The target is a DUF7683 domain-containing protein from Sulfurospirillum halorespirans, or possibly one domain of it. Its binding site spans several strands and neighbouring loops, mixing acidic, aromatic and aliphatic side chains.

Target sequence: MNMIIYEIECYEKKSDKYVKSISLPNNGDKFYRNFLNIEDNNLPMYGIEITPEIQKKFKMELNIDIDINKYYCIFAELSQ

The binder is a nanobody, numbered sequentially along its chain rather than by an antibody scheme.

Starting sequence: QVQLVESGGGLVQAGGSLRLSCAASGAIDDSYSMTWFRQAPGKEREFVAAVRLIGDLKTYLPSVKGRFTISRDNAKNTVYLQMSSLKPEDTAVYYCGGGPGFLARKLGAIDYWGQGTQVTVSS

The predicted pose of the binder on its target:
């Protein structure tokens, strides 16, 4: 069974040590492409860095807090 | 220090199948992903597939999605790459690696490397 999982993965900025993942709503590929300003037909397999602009959208539209001052954070699409 | 050993490579005809194995000699942090890369002659090493140990979550290179399956056997401390519908362009040395989380799709984030196993797909 191939369920798609959307997450924010957070890493220590100096060491790149994995710290945690933040679960995201299963809003689908089209939603996240628009949300992240991705012009390609697919979300990139290597993820997308959370910029201050994207951080604000997550807070404003989804009420999800992402601490990009403390962590290096990336949006990830994964499957079960 | 963890050591990784790949096996299962060989010569196969187009349309055929192979299963690669990556055996680890020690414990790997659950926050890590185990990742397959490949390198064709004259080309850069490229990401193929990864599994994040927490959650067993997977990612694939688009050109192999649906043809390759990554899996693992925790009891044997081994990760597999089941390859089917093989094409000549899949010919490469396949490397197993381990690195943190989703970053383990990038070469620079890999902390442990195996020595590789050759896969040759003939037309």
């Amino acid at each position: 069974m191939n369920m798609i999982i959307y997450e924010i993965e957070c890493y220590e900025k100096k060491s790149d040590k994995y710290v945690k993942s933040i679960s995201l709503p299963n809003n689908g590929d089209k939603f996240y492409r628009n949300f992240l300003n991705i012009e390609d037909n697919n979300l990139p397999m290597y993820g997308i860095e959370i910029t201050p602009e994207i951080q604000k959208k997550f807070k404003m539209e989804l009420n999800i807090d992402i601490d990009i001052n403390k962590y290096y954070c990336i949006f990830a699409e994964l499957s079960q | 220090q963890v050591q990784l050993v790949e096996s299962g490579g060989g010569l196969v005809q187009a349309g055929g199948s192979l299963r690669l194995s990556c055996a680890a000699s020690g414990a790997i942090d659950d926050s890590y992903s185990m990742t397959w890369f490949r390198q064709a002659p004259g080309k850069e090493r490229e990401f193929v597939a990864a599994v994040r140990l927490i959650g067993d979550l997977k990612t694939y290179l688009p050109s192999v999605k649906g043809r390759f399956t990554i899996s693992r056997d925790n009891a044997k401390n081994t990760v597999y790459l089941q390859m089917s519908s093989l094409k000549p362009e899949d010919t490469a040395v396949y490397y197993c690696g381990g690195g943190p989380g989703f970053l383990a799709r990038k070469l620079g984030a890999i902390d442990y490397w195996g020595q590789g196993t050759q896969v040759t797909v003939s037309s």

Nothing here has been assayed: all structures and effects on binding are model predictions. Each design mutates the best design so far and is compared with it.

The first design combines Leu57→Tyr in CDR2 with Arg105→Tyr in CDR3. Leu57 rests on target Leu78 and Gln80, while Arg105 grazes target Met45. From what the model says, the pair likely diminishes binding. Tyr57 adds target Ile5, and Tyr105 lies against target Tyr46 and Gly47, hydrogen-bonding to the latter's backbone. Binder Arg52 loses its hydrogen bond to target Ser21, but the contacts do not clearly explain the decline.

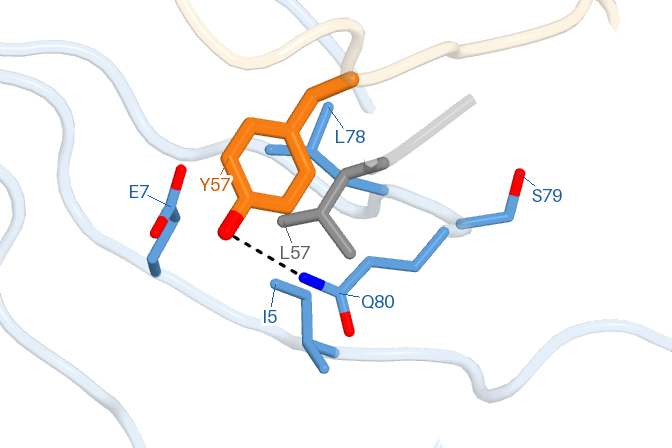
Leu57→Tyr near target Ile5, Leu78 and Gln80, with the old side chain gray, the new one orange and target residues blue. Dashes in these pictures mark polar contacts in a single prediction; the text follows the consensus of the predictions, so the two can differ.

Next, Leu57→Arg comes with Lys106→Ile and Ala109→Lys in CDR3. Leu57 sits on target Leu78 and Gln80; the other two have no lasting contact. In the prediction, this variant behaves as an improved binder, and all three mutations are carried forward. Arg57 lies along target Ile5 and Leu78 and forms a salt bridge with Glu7. Lys109 pairs with target Asp16, while Ile106 stays clear of the target. Matching positive charges to acidic residues plausibly helps, though no mutation is isolated.

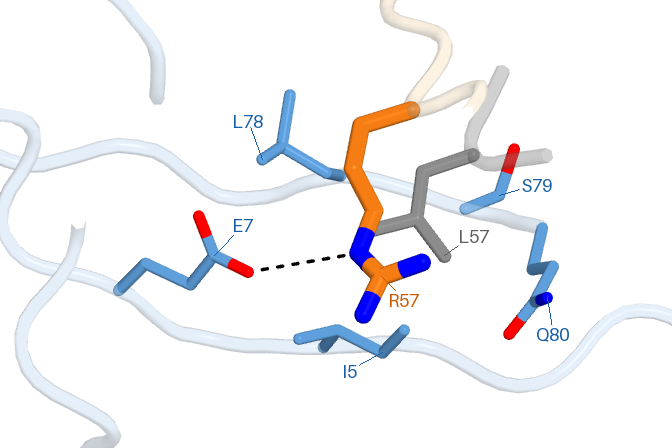
Leu57→Arg near target Ile5, Glu7 and Leu78.

Asp29→Phe in CDR1 is paired with Arg105→Leu. Asp29 forms a salt bridge with target Lys17, and Arg105 now forms one with target Asp16. The predicted verdict is a severely impaired binder. The model cannot place it reliably, perhaps because neither hydrophobic replacement can keep its charge pair.

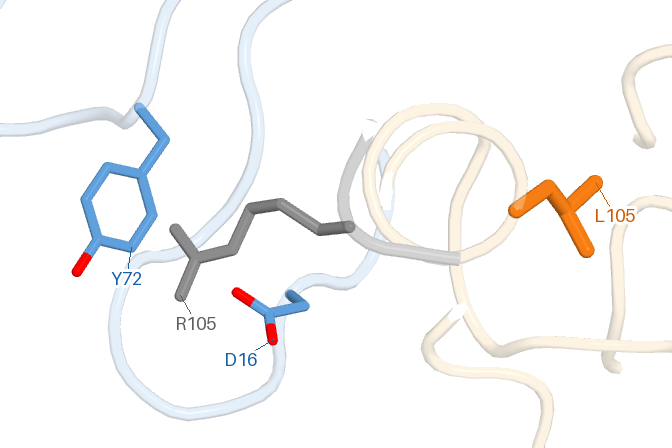
Arg105→Leu, overlaid on the earlier pose, near target Asp16 and Tyr72.

Ala104→Asp and Arg105→Val alter adjacent CDR3 residues. Ala104 has no stable contact, and Arg105 pairs with target Asp16. With these mutations, the target is expected to find the binder a much looser partner. No dependable pose emerges. Removing a positive charge and adding a negative one probably suits this acidic surface poorly.

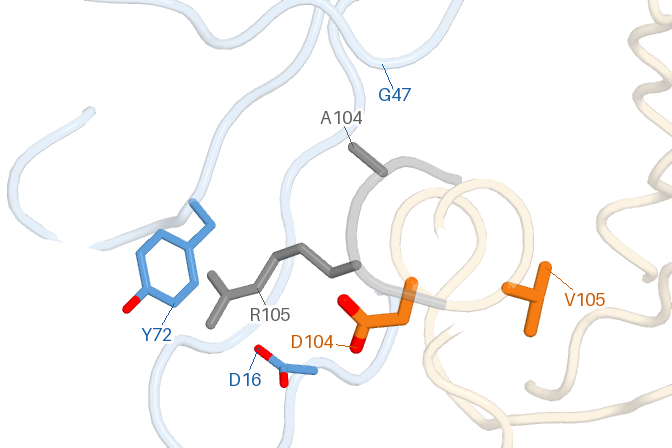
Arg105→Val and Ala104→Asp, overlaid on the earlier pose, near target Asp16, Gly47 and Tyr72.

In CDR2, Ile54→Val accompanies Arg57→Phe. Ile54 leans on target Tyr18, and Arg57 meets target Ile5, Leu78 and Glu7. The binder bearing both is predicted to fall far short of the best design so far. Val54 still touches target Tyr18, and Phe57 covers target Ile5, Leu78 and Gln80. The ring preserves packing but offers no charge or hydrogen bond, which may be the cost.

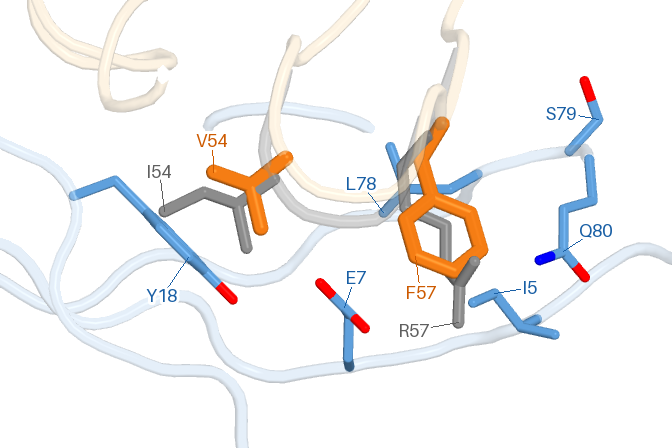
Arg57→Phe and Ile54→Val near target Glu7, Tyr18 and Leu78.

The next design carries Lys58→Thr in CDR2, with Phe102→Gly and Ala104→Pro in CDR3. Lys58 bonds backbone to backbone with target Ser79, Phe102 nestles against target Tyr11, Tyr46, Gly47 and Ile74, and Ala104 is free. The variant is annotated as affinity-lowering in the model. Thr58 keeps the backbone bond and Pro104 meets target Gly47, but Gly102 only brushes the surface. The loop seems to give up the ring's packing with little in return.

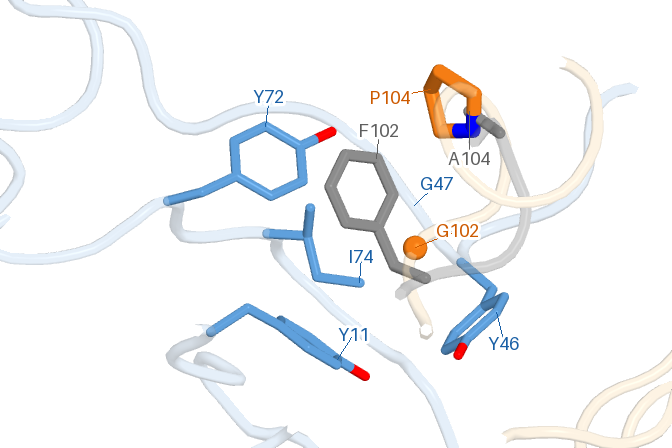
Phe102→Gly and Ala104→Pro near target Tyr11, Tyr46, Gly47 and Ile74.

Ile54→Phe is combined with Lys109→Ala. Ile54 contacts target Tyr18, and Lys109 pairs with target Asp16. According to the model, these mutations likely diminish binding sharply. Phe54 stays on target Tyr18, whereas Ala109 loses touch with the target. The missing salt bridge is a plausible cause, though the bulkier ring may contribute.

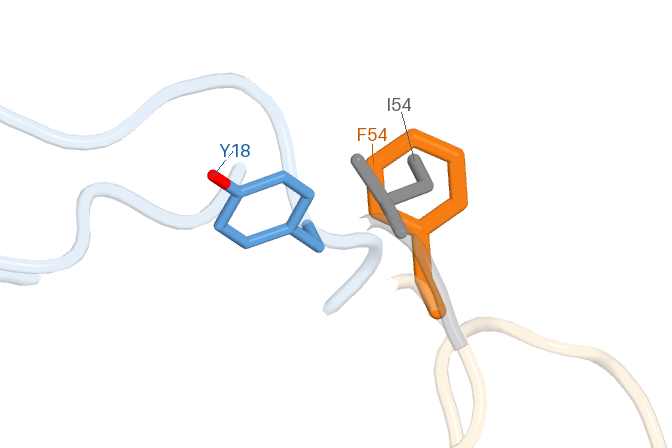
Ile54→Phe beside target Tyr18.

Tyr32→Leu in CDR1 comes with Arg52→Leu in CDR2. Tyr32 skims target Lys17. Arg52 forms salt bridges with target Glu7 and Glu9, hydrogen-bonds to Ser21 and lies against Tyr18. This variant is modelled as a badly compromised binder. The pose shifts, Leu32 has no partner, and Leu52 rests on target Glu9 and Tyr46. Binder Lys109 also loses target Asp16. Leucine cannot balance the glutamates, which probably removes an anchor.

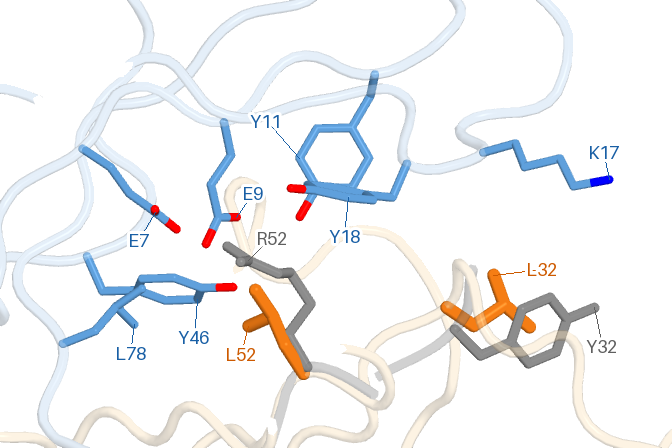
Arg52→Leu and Tyr32→Leu near target Glu7, Glu9, Lys17 and Tyr46.

Ile54→Glu and Arg57→Asn are joined by Pro100→Lys in CDR3. Ile54 touches target Tyr18, Arg57 meets target Ile5, Leu78 and Glu7, and Pro100 sits against target Asp16 and Lys17. The computed verdict is a greatly impaired binder. Its placement is uncertain. CDR2 becomes more negative near the target's glutamates, and CDR3 loses a rigid proline; either could matter.

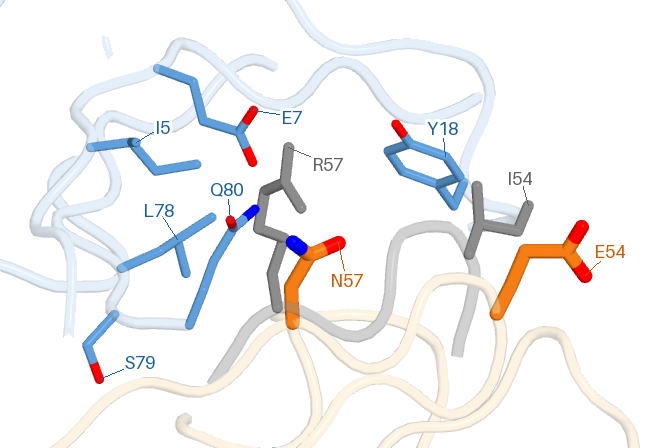
Arg57→Asn and Ile54→Glu near target Glu7, Tyr18 and Leu78.

Leu103→Phe, Arg105→Tyr and Lys109→Glu all fall in CDR3. Leu103 grazes target Tyr46, while Arg105 and Lys109 both pair with target Asp16. The target is predicted to find this binder a far looser partner. The model settles on no reliable pose. Both charge partners of target Asp16 are gone, and Glu109 would probably repel it.

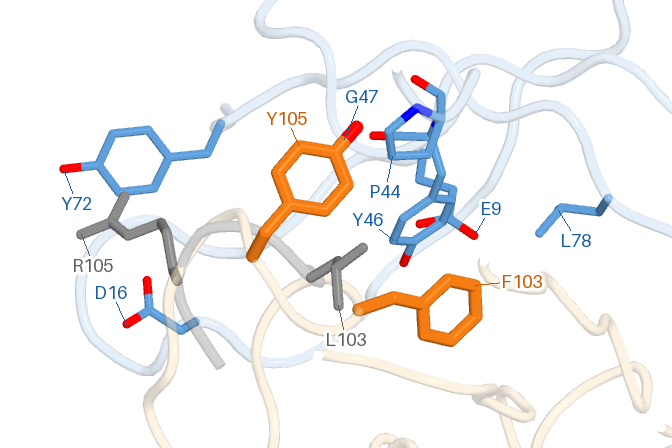
Arg105→Tyr and Leu103→Phe, overlaid on the earlier pose, near target Asp16, Tyr46 and Tyr72.

Another design makes Arg52→Tyr, Leu103→Arg and Arg105→Glu. Arg52 holds target Glu7 and Glu9, Leu103 brushes target Tyr46, and Arg105 pairs with target Asp16. In the model, it underperforms the best design so far by a wide margin. No convincing complex forms. Salt bridges are forfeited in both CDR2 and CDR3, and a new arginine at 103 apparently cannot compensate.

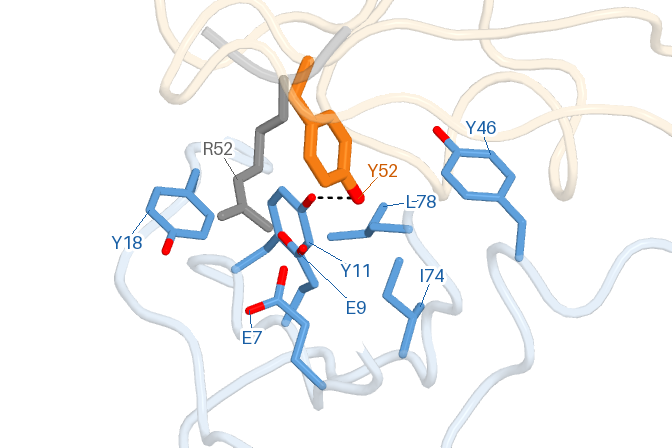
Arg52→Tyr near target Glu7, Glu9 and Tyr18.

Phe102→Leu is tried with Lys109→Ala. Phe102 sits among target Tyr11, Tyr46, Gly47 and Ile74, and Lys109 pairs with target Asp16. The prediction marks this variant as affinity-lowering. Leu102 touches target Glu9 and Ile74, and its backbone hydrogen-bonds to target Tyr11. Ala109 again has no partner, so the lost salt bridge remains a suspect, along with reduced aromatic packing.

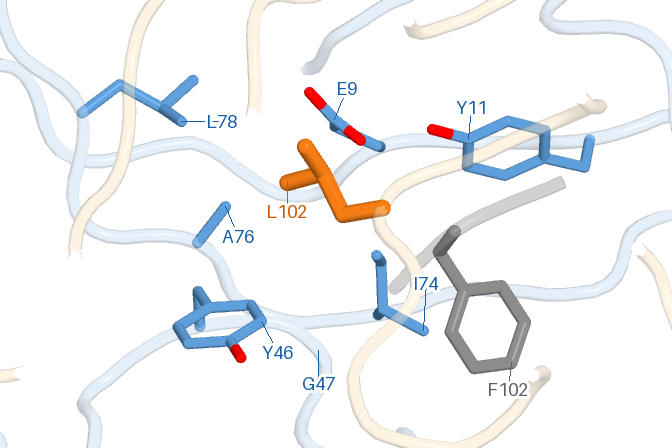
Phe102→Leu near target Glu9, Tyr11 and Ile74.

Lys58→Thr and Phe102→Gly return, with Ala104 unchanged. Lys58 makes its backbone bond to target Ser79, and Phe102 lies against target Tyr11, Tyr46, Gly47 and Ile74. From what the model says, the pair likely enhances binding, and both are carried forward. Thr58 retains the backbone bond, while the Gly102 backbone hydrogen-bonds to target Glu9 and Tyr11. The pose shifts: binder Ser33 and Ala50 reach target Tyr46, binder Phe47 meets target Pro44, and CDR1 loses contacts with target Lys17.

Removing the ring may let the loop settle closer. The earlier design with this pair differs only by Ala104→Pro, which points to proline as the liability there, perhaps because it restricts the backbone.

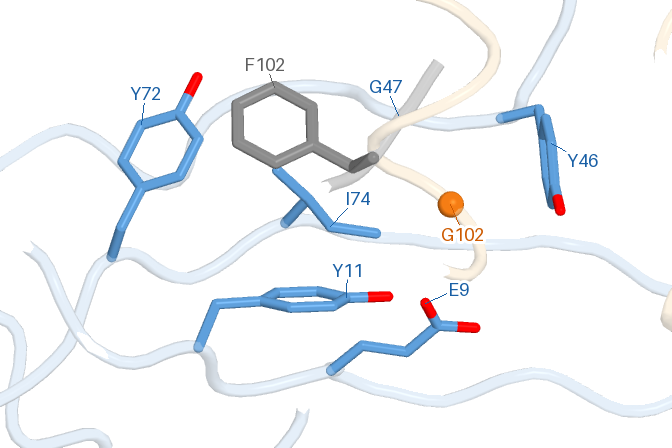
Phe102→Gly near target Glu9, Tyr11 and Tyr46.

On this new background, Ser31→Asp in CDR1 accompanies Arg105→Gly. Ser31 just reaches target Tyr18, and Arg105 now lies over target Pro44, Tyr46 and Gly47. The variant is predicted to behave as an improved binder, and both mutations are kept. Asp31 rests on target Tyr18, and Gly105 only skims target Tyr46. Binder Ile106 now meets target Leu43 and Pro44 and bonds backbone to backbone with target Tyr46. With Arg105 no longer paired to target Asp16, glycine may usefully make room for its neighbour, although Asp31 could share the credit.

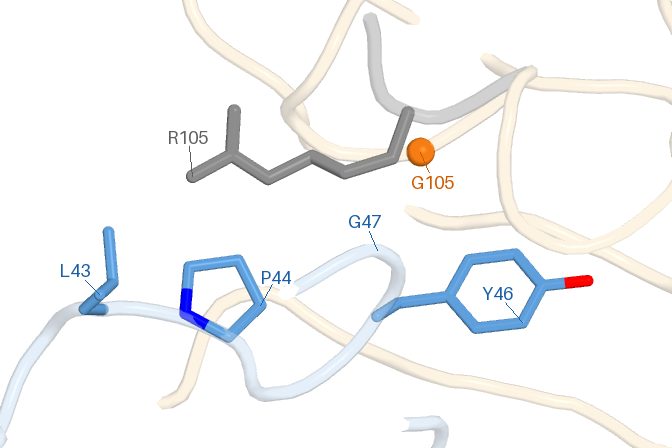
Arg105→Gly near target Leu43, Pro44, Tyr46 and Gly47.

Thr58→Lys, Gly102→Leu and Leu103→Tyr come next. Thr58 bonds to the backbone of target Ser79, Gly102 bonds to target Glu9 and Tyr11, and Leu103 now fits among target Tyr11, Asp16, Tyr72 and Ile74. The model's verdict is a strongly impaired binder. Lys58 keeps the backbone bond. Leu102 takes over the patch that Leu103 occupied and loses the bond to target Glu9, leaving Tyr103 with target Asp16 alone. Binder Arg52 also loses its salt bridge to target Glu7. The added bulk appears to push the loop out of register.

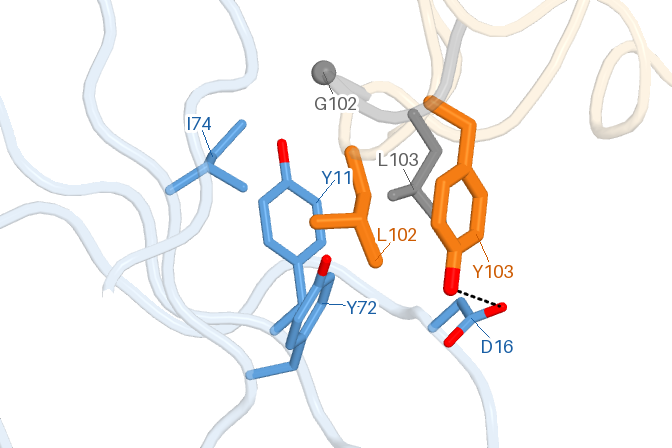
Gly102→Leu and Leu103→Tyr, with the old binder overlaid on the new pose, near target Tyr11, Asp16, Tyr72 and Ile74.

Ala50→Lys in CDR2 is paired with Ile106→Pro. Ala50 touches target Tyr46, while Ile106 covers target Leu43, Pro44 and Gly47 and bonds to the Tyr46 backbone. The target is expected to find this a much looser partner. The pose cannot be assigned with confidence. Proline has no amide hydrogen to donate to a backbone bond, and lysine may crowd target Tyr46.

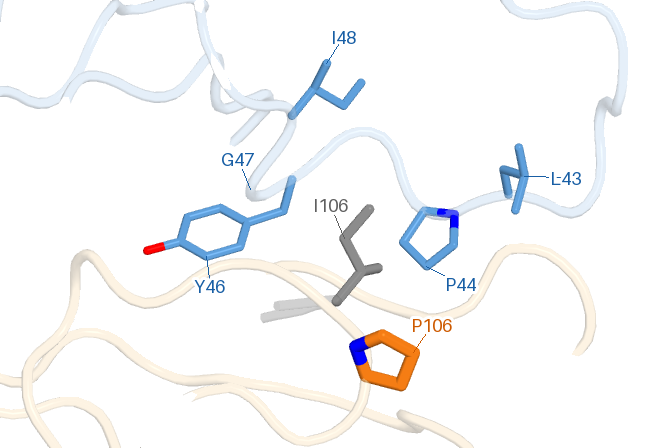
Ile106→Pro near target Leu43, Pro44 and Tyr46.

Arg57→Tyr comes with Leu103→Val. Arg57 lies along target Ile5, Leu78 and Gln80, now hydrogen-bonding to Gln80, and Leu103 fills the patch around target Tyr11, Tyr72 and Ile74. The binder bearing both is computed to trail the best design so far by a long way. Tyr57 keeps the packing without the hydrogen bond, and Val103 only grazes target Tyr11. Binder Ser33 and Ala50 lose target Tyr46, although CDR1 gains salt bridges to target Lys17. Valine is probably too short to seat the loop.

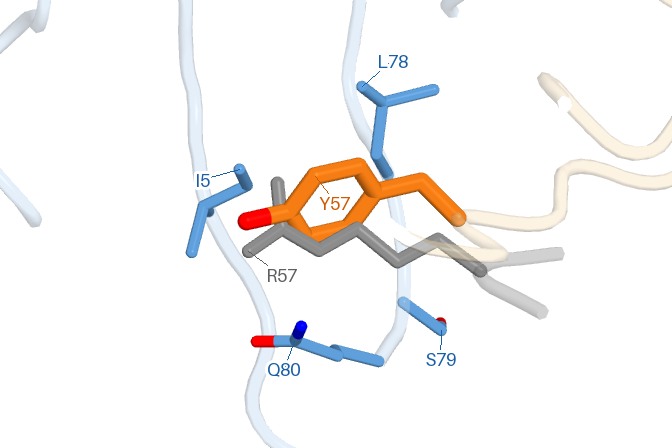
Arg57→Tyr near target Ile5, Leu78 and Gln80.

Gly101→Asp, Gly102→Leu and Lys109→Arg alter CDR3 together. The Gly101 backbone bonds to target Tyr46, that of Gly102 to target Glu9 and Tyr11, and Lys109 pairs with target Asp16. The variant is annotated as strongly affinity-lowering by the model. No trustworthy pose results. Arginine preserves the charge, so the likelier trouble is adding side chains, one of them acidic, where the backbone approaches the target closely.

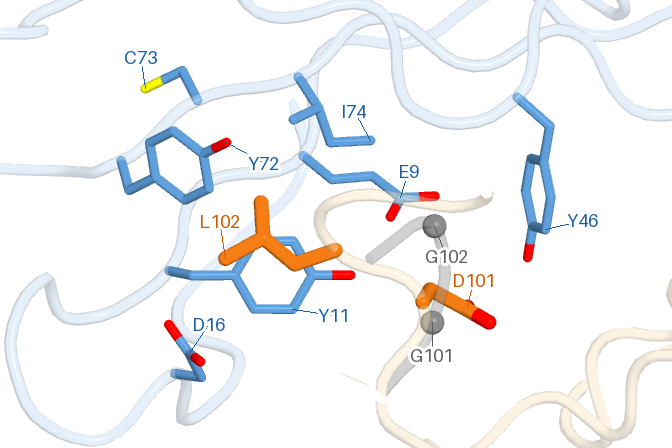
Gly102→Leu and Gly101→Asp, overlaid on the earlier pose, near target Glu9, Tyr11 and Tyr46.

Leu103→Ala and Ile106→Gly trim two CDR3 side chains. Leu103 contacts target Tyr11, Asp16, Tyr72 and Ile74, and Ile106 contacts target Leu43, Pro44, Tyr46 and Gly47. According to the model, the pair likely diminishes binding greatly. Neither replacement holds on to the target, and a regained salt bridge between binder Arg57 and target Glu7 does not make up for it. The glycine-rich loop seems to need its hydrophobic anchors.

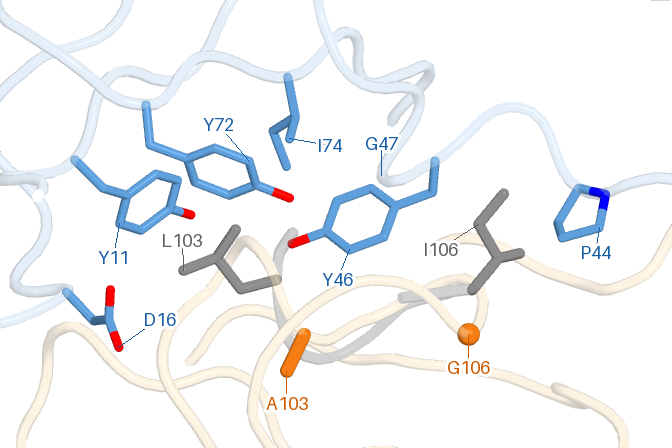
Leu103→Ala and Ile106→Gly near target Tyr11, Pro44, Tyr72 and Ile74.

The best design overall carries Ser31→Asp, Leu57→Arg, Lys58→Thr, Phe102→Gly, Arg105→Gly, Lys106→Ile and Ala109→Lys. It is predicted to bind far better than the starting nanobody, with a confidently modelled interface.

Final sequence: QVQLVESGGGLVQAGGSLRLSCAASGAIDDDYSMTWFRQAPGKEREFVAAVRLIGDRTTYLPSVKGRFTISRDNAKNTVYLQMSSLKPEDTAVYYCGGGPGGLAGILGKIDYWGQGTQVTVSS

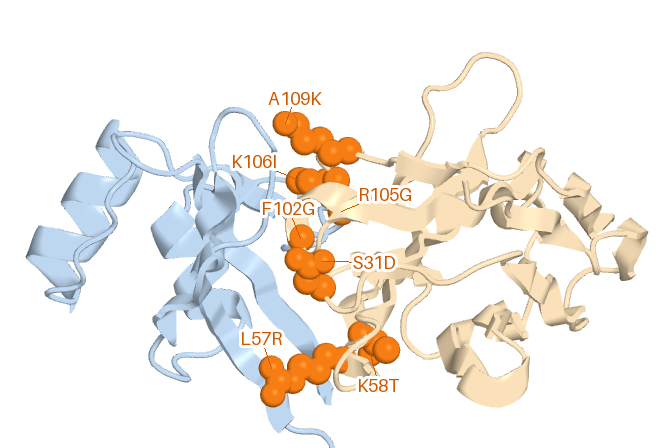
The final complex, with the target pale blue, the binder pale orange and side chains that differ from the start shown as orange spheres.

Because mutations come in groups, most preferences at single positions are inferences. The predictions favor positive side chains facing the target's acids: binder Arg52 at target Glu7 and Glu9, and binder Lys109 at target Asp16. At binder position 57 they favor arginine, which can both lie along target Ile5 and Leu78 and make a polar contact. Position 58 holds target Ser79 through its backbone with either lysine or threonine.

In CDR3, the predictions favor glycines at 101, 102 and 105, which seem to let the loop backbone bond to target Glu9, Tyr11 and Tyr46. They also favor aliphatic anchors, with Leu103 against target Tyr11, Tyr72 and Ile74, and Ile106 against target Leu43 and Pro44. Binder Ser33, Phe47, Ala50 and Thr59 surround target Tyr46, while framework residues 61 to 63 meet the target loop around Asn42. Designs fare worse in the model when they remove the charge at 52 or 109, put an aromatic ring at 57, add bulk back at 102, shorten the anchors, or place proline at 104 or 106.